Antibody variants against an Mrr domain protein

The target is a type IV restriction endonuclease Mrr domain-containing protein from Bacillaceae, and the sequence here may be just one domain of it. The site spans helices, strands and loops, mixing charged side chains with nonpolar ones.

Target sequence: MNGYEFEHYLELLFNNNGIPALRTPSSGDFGADLVLEGYERVVVQAKRYKNKVGIKAVQEINSAKSYYKAHEAWVITNNFFTPQAVKLAEVTGVKLIDRNELANLILKFKKTDEVSNSG

Starting antibody Fv: VH: QVQLVQSGAEVKKPGASVKVSCKASGYNIARHPLNWMRQAPGQGLEWMGWIFPVLDKTTYADKFQGRVTFTLDTSISTAYMELSRLRSDDTAVYYCARTSRLGGPRKIAVSIWGQGTLVTVSS VL: DVVMTQSPLSLPVTLGQPASISCRSSQSLLLVSGDNALHWYLQKPGQSPQLLIYLASNRASGVPDRFSGSGSGTDFTLKISRVEAEDVGVYYCMQSRYTPPTFGQGTKLEIK

Backbone model:
Amino acid sequence: MNGYEFEHYLELLFNNNGIPALRTPSSGDFGADLVLEGYERVVVQAKRYKNKVGIKAVQEINSAKSYYKAHEAWVITNNFFTPQAVKLAEVTGVKLIDRNELANLILKFKKTDEVSNSG
Amino acid sequence: QVQLVQSGAEVKKPGASVKVSCKASGYNIARHPLNWMRQAPGQGLEWMGWIFPVLDKTTYADKFQGRVTFTLDTSISTAYMELSRLRSDDTAVYYCARTSRLGGPRKIAVSIWGQGTLVTVSS
Amino acid sequence: DVVMTQSPLSLPVTLGQPASISCRSSQSLLLVSGDNALHWYLQKPGQSPQLLIYLASNRASGVPDRFSGSGSGTDFTLKISRVEAEDVGVYYCMQSRYTPPTFGQGTKLEIK
Repeated sequence: MNGYEFEHYLELLFNNNGIPALRTPSSGDFGADLVLEGYERVVVQAKRYKNKVGIKAVQEINSAKSYYKAHEAWVITNNFFTPQAVKLAEVTGVKLIDRNELANLILKFKKTDEVSNSG
Repeated sequence: QVQLVQSGAEVKKPGASVKVSCKASGYNIARHPLNWMRQAPGQGLEWMGWIFPVLDKTTYADKFQGRVTFTLDTSISTAYMELSRLRSDDTAVYYCARTSRLGGPRKIAVSIWGQGTLVTVSS
Repeated sequence: DVVMTQSPLSLPVTLGQPASISCRSSQSLLLVSGDNALHWYLQKPGQSPQLLIYLASNRASGVPDRFSGSGSGTDFTLKISRVEAEDVGVYYCMQSRYTPPTFGQGTKLEIK
């Protein structure tokens, strides 16, 4: 799965689970790959990397937060974050979703799909 | 058929708490955001907040922050709204209301409402 | 908070005649998708609100085609082409672009 396919997967994942999501036209140009449009706008950067995600992703999405006038900023990866990225995210309030947290989120979406409340 | 059925009317004294239940049927209560609204007598509608279980996210309107708590018991498909330190101006009909997908991706709105619960706060 | 202003607040209408309700938002409700996060509800006497129109112009399931919504940005309109007796109640617009979501004051539609 390449970076474009990862962004598309996340867009579908959120939309199918009641979180309006739209990919930005130029993936990453303003530092955001997705915009979530619930009651609170969230800008998301999606990183499909061979290596750990560093501070650049956090800096970019934090800037994109200002540009899109978003309430929250997230970085999502199929990998892990460097200690420096974690520290910067804590200071800036950027939410980090690593491989484990992403897997748990996907499982939550699947489990809620499997449960039927038929009357 | 998707339904939200709320607990019955309550009368409370100032300073007490009230806990309103909202039982969901016809869908998985964990899949959709659930909003809480209220409507004072003869007045408009006011959003109190929402809970979105799949994201472990709860948001309270600033006006109610510190006095309101939303909880969920998925085993009995029931949501709860508890409002503490009641005042006479908390007299209102309280509604739970579900956000739903409507006709396509990114097409969402609050669509399913409970019948309402009148809470009267008087001394 | 985003202020939603409805006009008129009271709307007496003769059966079979058209009705129009305006809703103005203090901020643009345009989403990045191009949709407008503006919804219309009818609260019939003694009932919970029911969704009529979502995202400015989409009729909810089961809503008669005499109801239509239009507008973009800050100005929105709900129209009823021919008012029927069951249309009596209070109409609310609601924005969902900003937290907290906010409602207009309501427009009470009555048959005169």

HC and LC mark the antibody's heavy and light chains, each numbered sequentially. Nothing here comes from an assay: structures and effects on binding alike are a model's predictions. Each design modifies the running best, initially the starting antibody, and is compared with it.

1. What does HC P33V do in CDR-H1? Prediction: binding is about the same, and the running best stays. Neither proline nor valine keeps steady contact with the target. The antibody adopts a different pose, with no evident advantage.

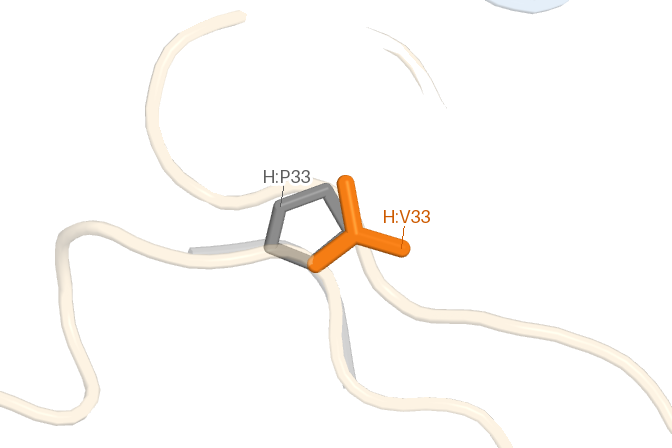
HC P33V, with the old binder laid onto the new pose, shows the old side chain gray and the new orange, while target residues, blue in other close-ups, are too distant to appear. The close-ups each come from a single predicted structure, whose polar contacts are dashed; the discussion ignores those that don't recur across predictions.

2. How does HC N35G, also in CDR-H1, fare? Prediction: it binds far worse and is dropped. Asparagine rests against target Y39 and hydrogen-bonds to it, whereas the glycine variant cannot be placed reliably. Removing the side chain may leave a cavity or loosen the loop.

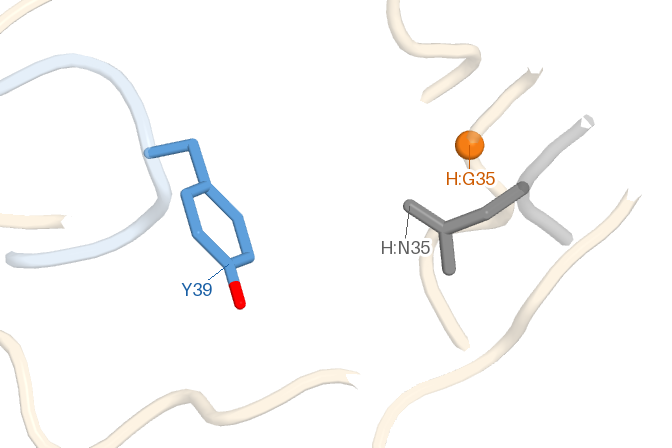
HC N35G is shown with target Y39.

3. What follows from LC S96T in CDR-L3? Prediction: it binds better and becomes the running best. Both serine and threonine touch target Y39. HC T99 now meets that tyrosine, while HC N35 loses its hydrogen bond to it and HC W47 loses contact. The added methyl group may favor a different fit around the ring.

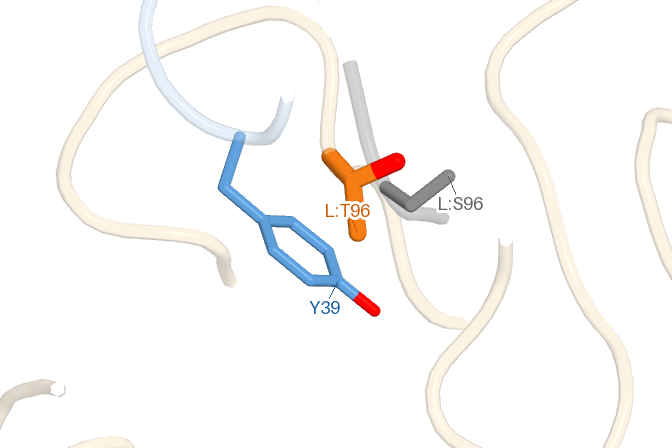
LC S96T appears beside target Y39.

4. Does HC V54L in CDR-H2 make a difference? Prediction: binding is better, and the change is carried forward. Valine touches target K108 and F109; leucine touches target F109 and T112. HC L55 also reaches target F109, and the HC P53 backbone hydrogen-bonds to target K108. The longer nonpolar side chain plausibly seats the loop better along this helix.

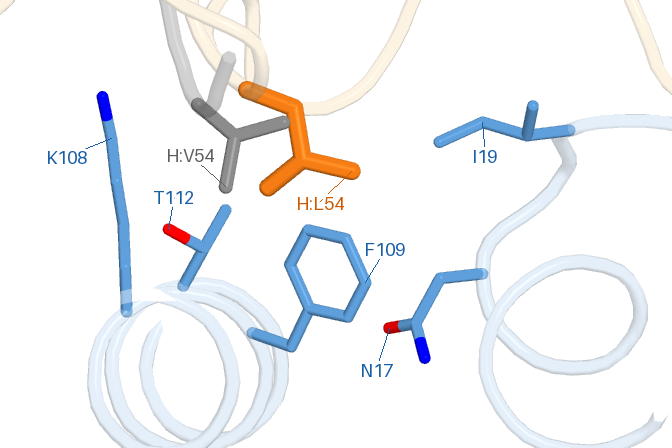
HC V54L is shown among target N17, I19, K108, F109 and T112.

5. What about LC V32Y in CDR-L1? Prediction: it binds about as well, leaving the running best in place. Tyrosine keeps valine's contacts with target L22 and V35 and its backbone hydrogen bond to target E37. It also reaches target Y68, but LC R97 loses its hydrogen bond to that residue's backbone, so gain and loss may cancel.

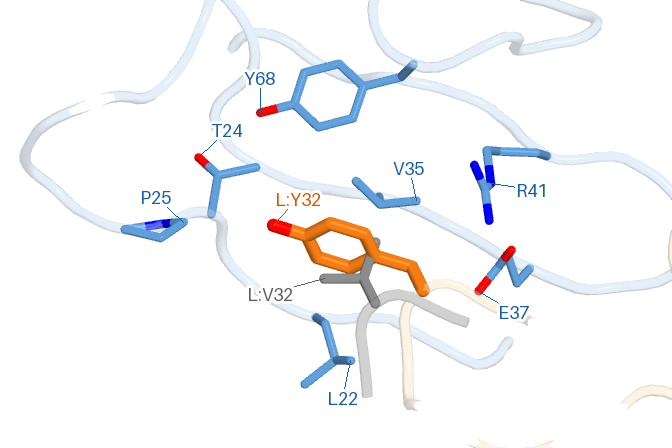
LC V32Y appears with target residues including L22, V35, E37 and Y68.

6. Next door in CDR-L1, how does LC L31F compare? Prediction: it binds worse and is set aside. Leucine and phenylalanine both lie against target E37, but HC R31 and HC R101 lose hydrogen bonds to the backbone of target F109 and N15, respectively. The rigid ring may disturb the wider fit, although contacts also form elsewhere.

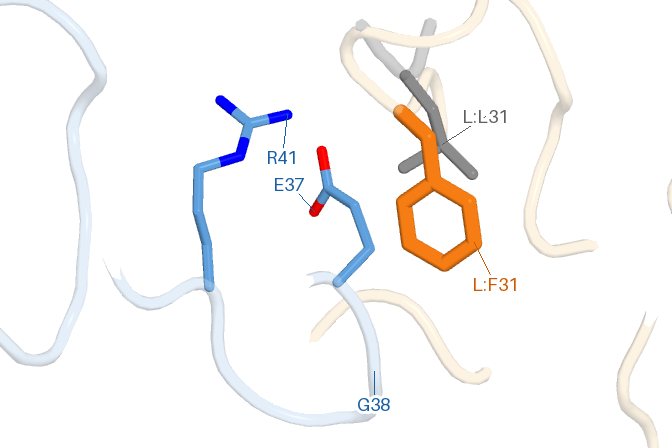
LC L31F is shown with target E37, G38 and R41.

7. What happens with LC R97F in CDR-L3? Prediction: binding is worse, so arginine stays. Arginine sits against the like-charged target R41, yet also hydrogen-bonds to the backbone of target Y68 and K69. Phenylalanine still touches target R41 but cannot make those bonds, which probably matter more than relief from charge repulsion.

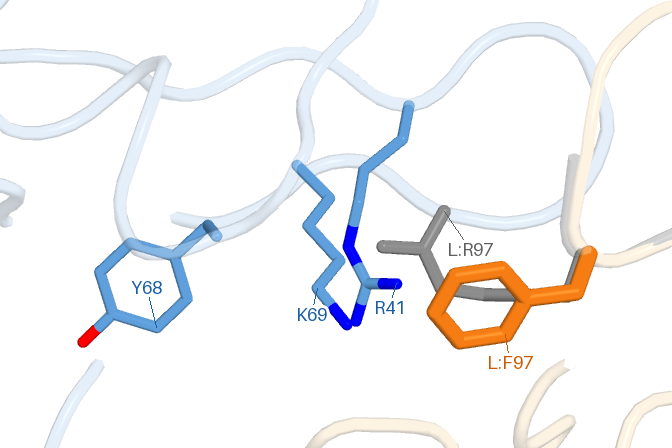
LC R97F appears near target R41, Y68 and K69.

8. Where does HC P105V in CDR-H3 leave us? Prediction: binding is essentially unchanged, and proline is retained. Proline only grazes target N15, and valine makes no lasting contact, suggesting that this position contributes little directly.

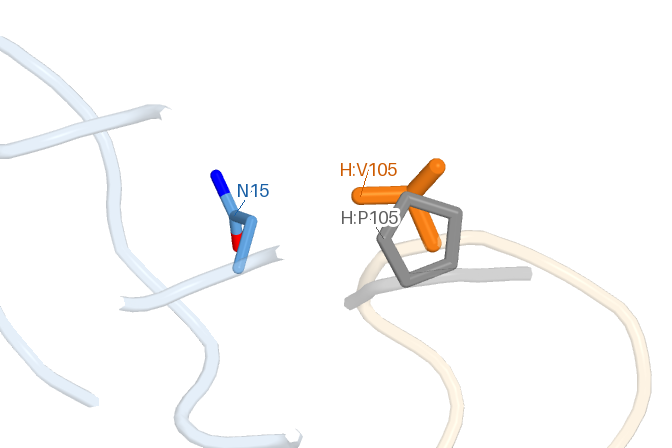
HC P105V is shown with target N15.

9. And its CDR-H3 neighbor, with HC R106Q? Prediction: it binds far worse and is discarded. Arginine forms a salt bridge with target E11, lies along target P20 and L22, and hydrogen-bonds to the backbone of target A21. Glutamine holds none of these, and the pose shifts. The shorter, neutral side chain probably lacks the reach and charge that suit this patch.

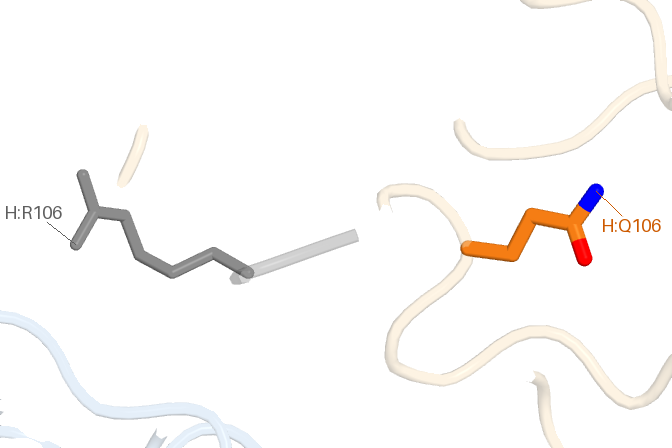
HC R106Q is shown with the old binder laid onto the new pose and no target residue close enough to draw.

10. How does CDR-H3 respond to HC I108Y? Prediction: the design binds far worse, and isoleucine remains. Isoleucine nestles against target P20 and G38. Tyrosine keeps the former, touches target G18, and hydrogen-bonds to the backbone of target N15 and G18. However, HC P53 and LC R97 lose their hydrogen bonds to the target, suggesting that accommodating the ring carries costs elsewhere.

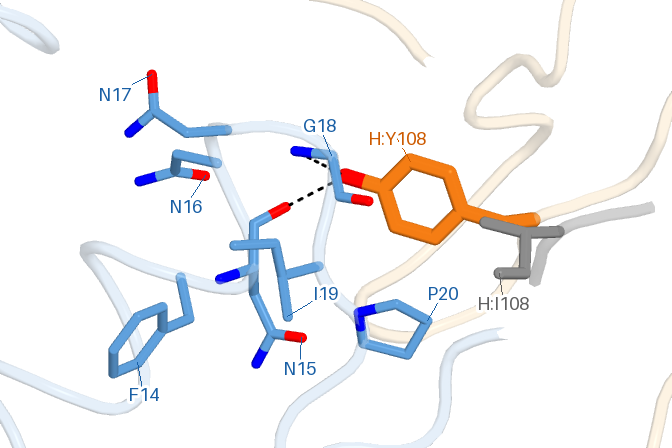
HC I108Y appears beside target residues F14 through P20.

11. What does LC L31K bring to CDR-L1? Prediction: binding is about level, and the running best stands. Lysine touches target E37 as leucine does and adds a hydrogen bond to its backbone, but no salt bridge appears. Lost contacts, including that of LC V32 with target V35, may offset the gain.

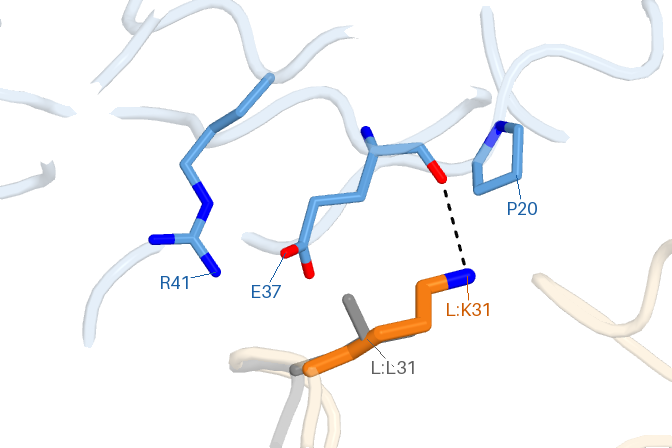
LC L31K is shown with target P20, E37 and R41.

12. What comes of HC L54F + HC I108M, in CDR-H2 and CDR-H3? Prediction: the pair binds far worse, and neither change is kept. Beforehand, leucine meets target F109 and T112, and isoleucine meets target P20 and G38. Afterward, no trustworthy arrangement of the complex emerges. Altered shape may spoil either fit, but the effects cannot be separated.

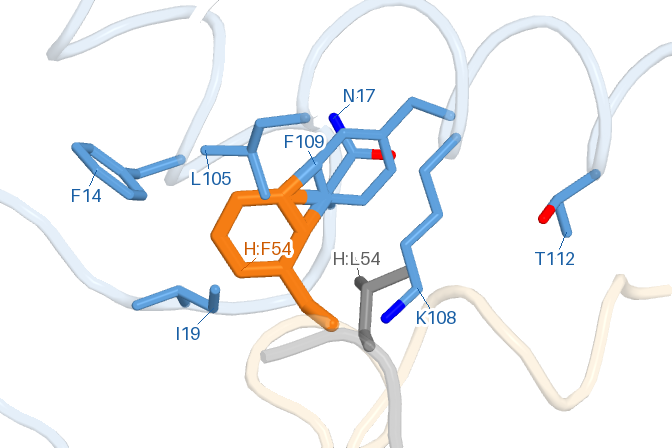
HC L54F appears with target residues including I19, L105, K108, F109 and T112.

13. How does HC P33V + LC P101Y, in CDR-H1 and CDR-L3, fare? Prediction: it binds better, and both changes enter the running best. Neither proline steadily touches the target. Both replacements contact target Y39, and the new tyrosine also hydrogen-bonds to its backbone, plausibly enclosing it more fully. HC P33V alone is neutral in an earlier background, but LC P101Y is never tried alone, so credit belongs to the pair.

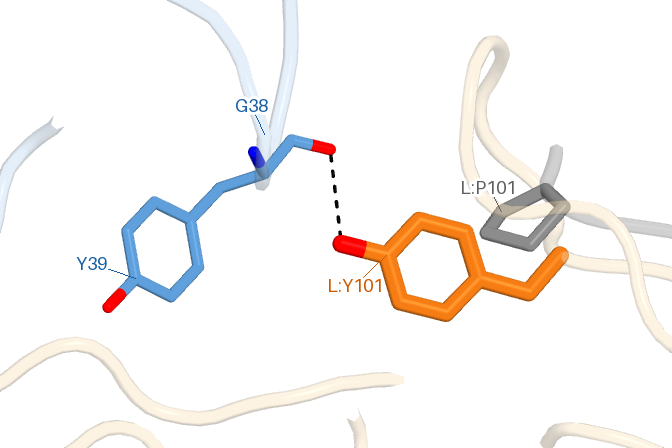
LC P101Y is shown with target G38 and Y39.

14. What is the effect of HC V33P + LC V32Y, in CDR-H1 and CDR-L1? Prediction: it binds worse, so both valines stay. The restored proline still touches target Y39, but LC Y101 no longer packs against it. LC Y32 keeps valine's contact with target V35 and adds target L22, T24 and Y68. Looser packing around target Y39 may explain the decline, though neither change is isolated here.

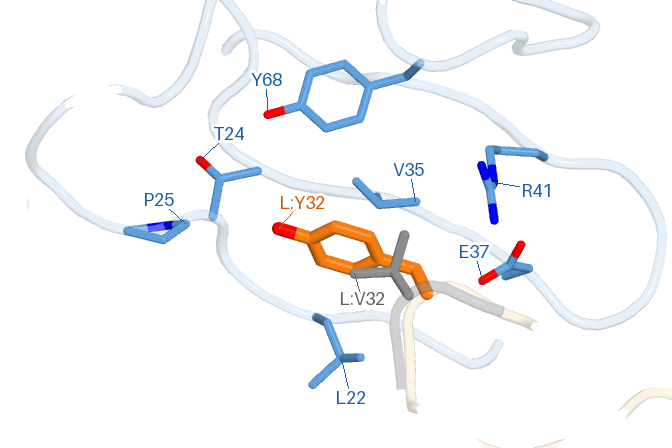
LC V32Y appears with target residues including L22, T24, V35, E37 and Y68.

15. What does LC V32I do in CDR-L1? Prediction: binding is much the same, and valine is kept. Isoleucine preserves the contacts with target V35 and E37, including the backbone hydrogen bond, and extends to target R41 and Y68. The contacts do not explain why the extra reach brings no benefit.

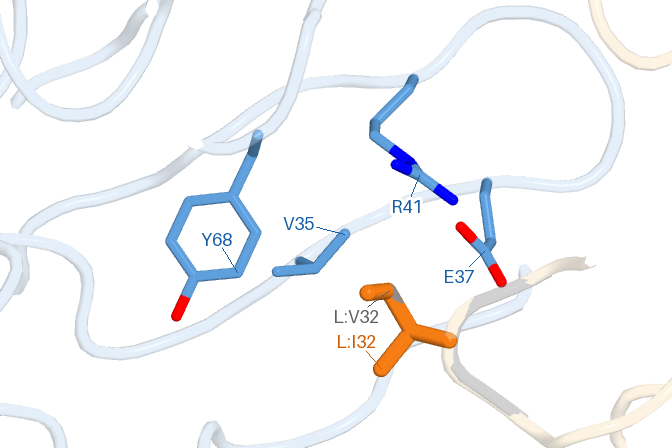
LC V32I is shown with target V35, E37, R41 and Y68.

The overall best is design 13, carrying HC P33V + HC V54L + LC S96T + LC P101Y. It is predicted to bind far better than the start, with a confidently modelled interface.

Its sequence: VH: QVQLVQSGAEVKKPGASVKVSCKASGYNIARHVLNWMRQAPGQGLEWMGWIFPLLDKTTYADKFQGRVTFTLDTSISTAYMELSRLRSDDTAVYYCARTSRLGGPRKIAVSIWGQGTLVTVSS VL: DVVMTQSPLSLPVTLGQPASISCRSSQSLLLVSGDNALHWYLQKPGQSPQLLIYLASNRASGVPDRFSGSGSGTDFTLKISRVEAEDVGVYYCMQTRYTPYTFGQGTKLEIK

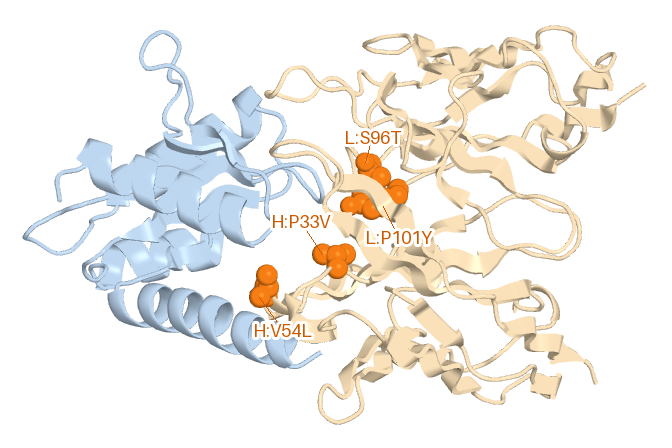
The final complex shows the target in pale blue and the antibody in pale orange, with side chains that differ from the start as orange spheres.

What, then, does this target want? The predictions favor surrounding target Y39 with compact and aromatic side chains, with threonine at LC 96 and the pairing of HC V33 with LC Y101. They favor branched aliphatic residues at HC 54, where leucine meets target F109 and T112, and at HC 108, where isoleucine meets target P20 and G38. Arginine suits HC 106, stretching along target P20 and L22, and LC 97, donating a hydrogen bond to the target backbone. HC D56 forms a salt bridge with target K108, as HC K57 does with target E40 and E72, though neither is varied.

The predictions disfavor glycine at HC 35, glutamine at HC 106, tyrosine at HC 108, phenylalanine at LC 31 or LC 97, and the pair HC L54F + HC I108M. Valine appears sufficient at LC 32, where larger side chains touch more of the target without improving predicted binding.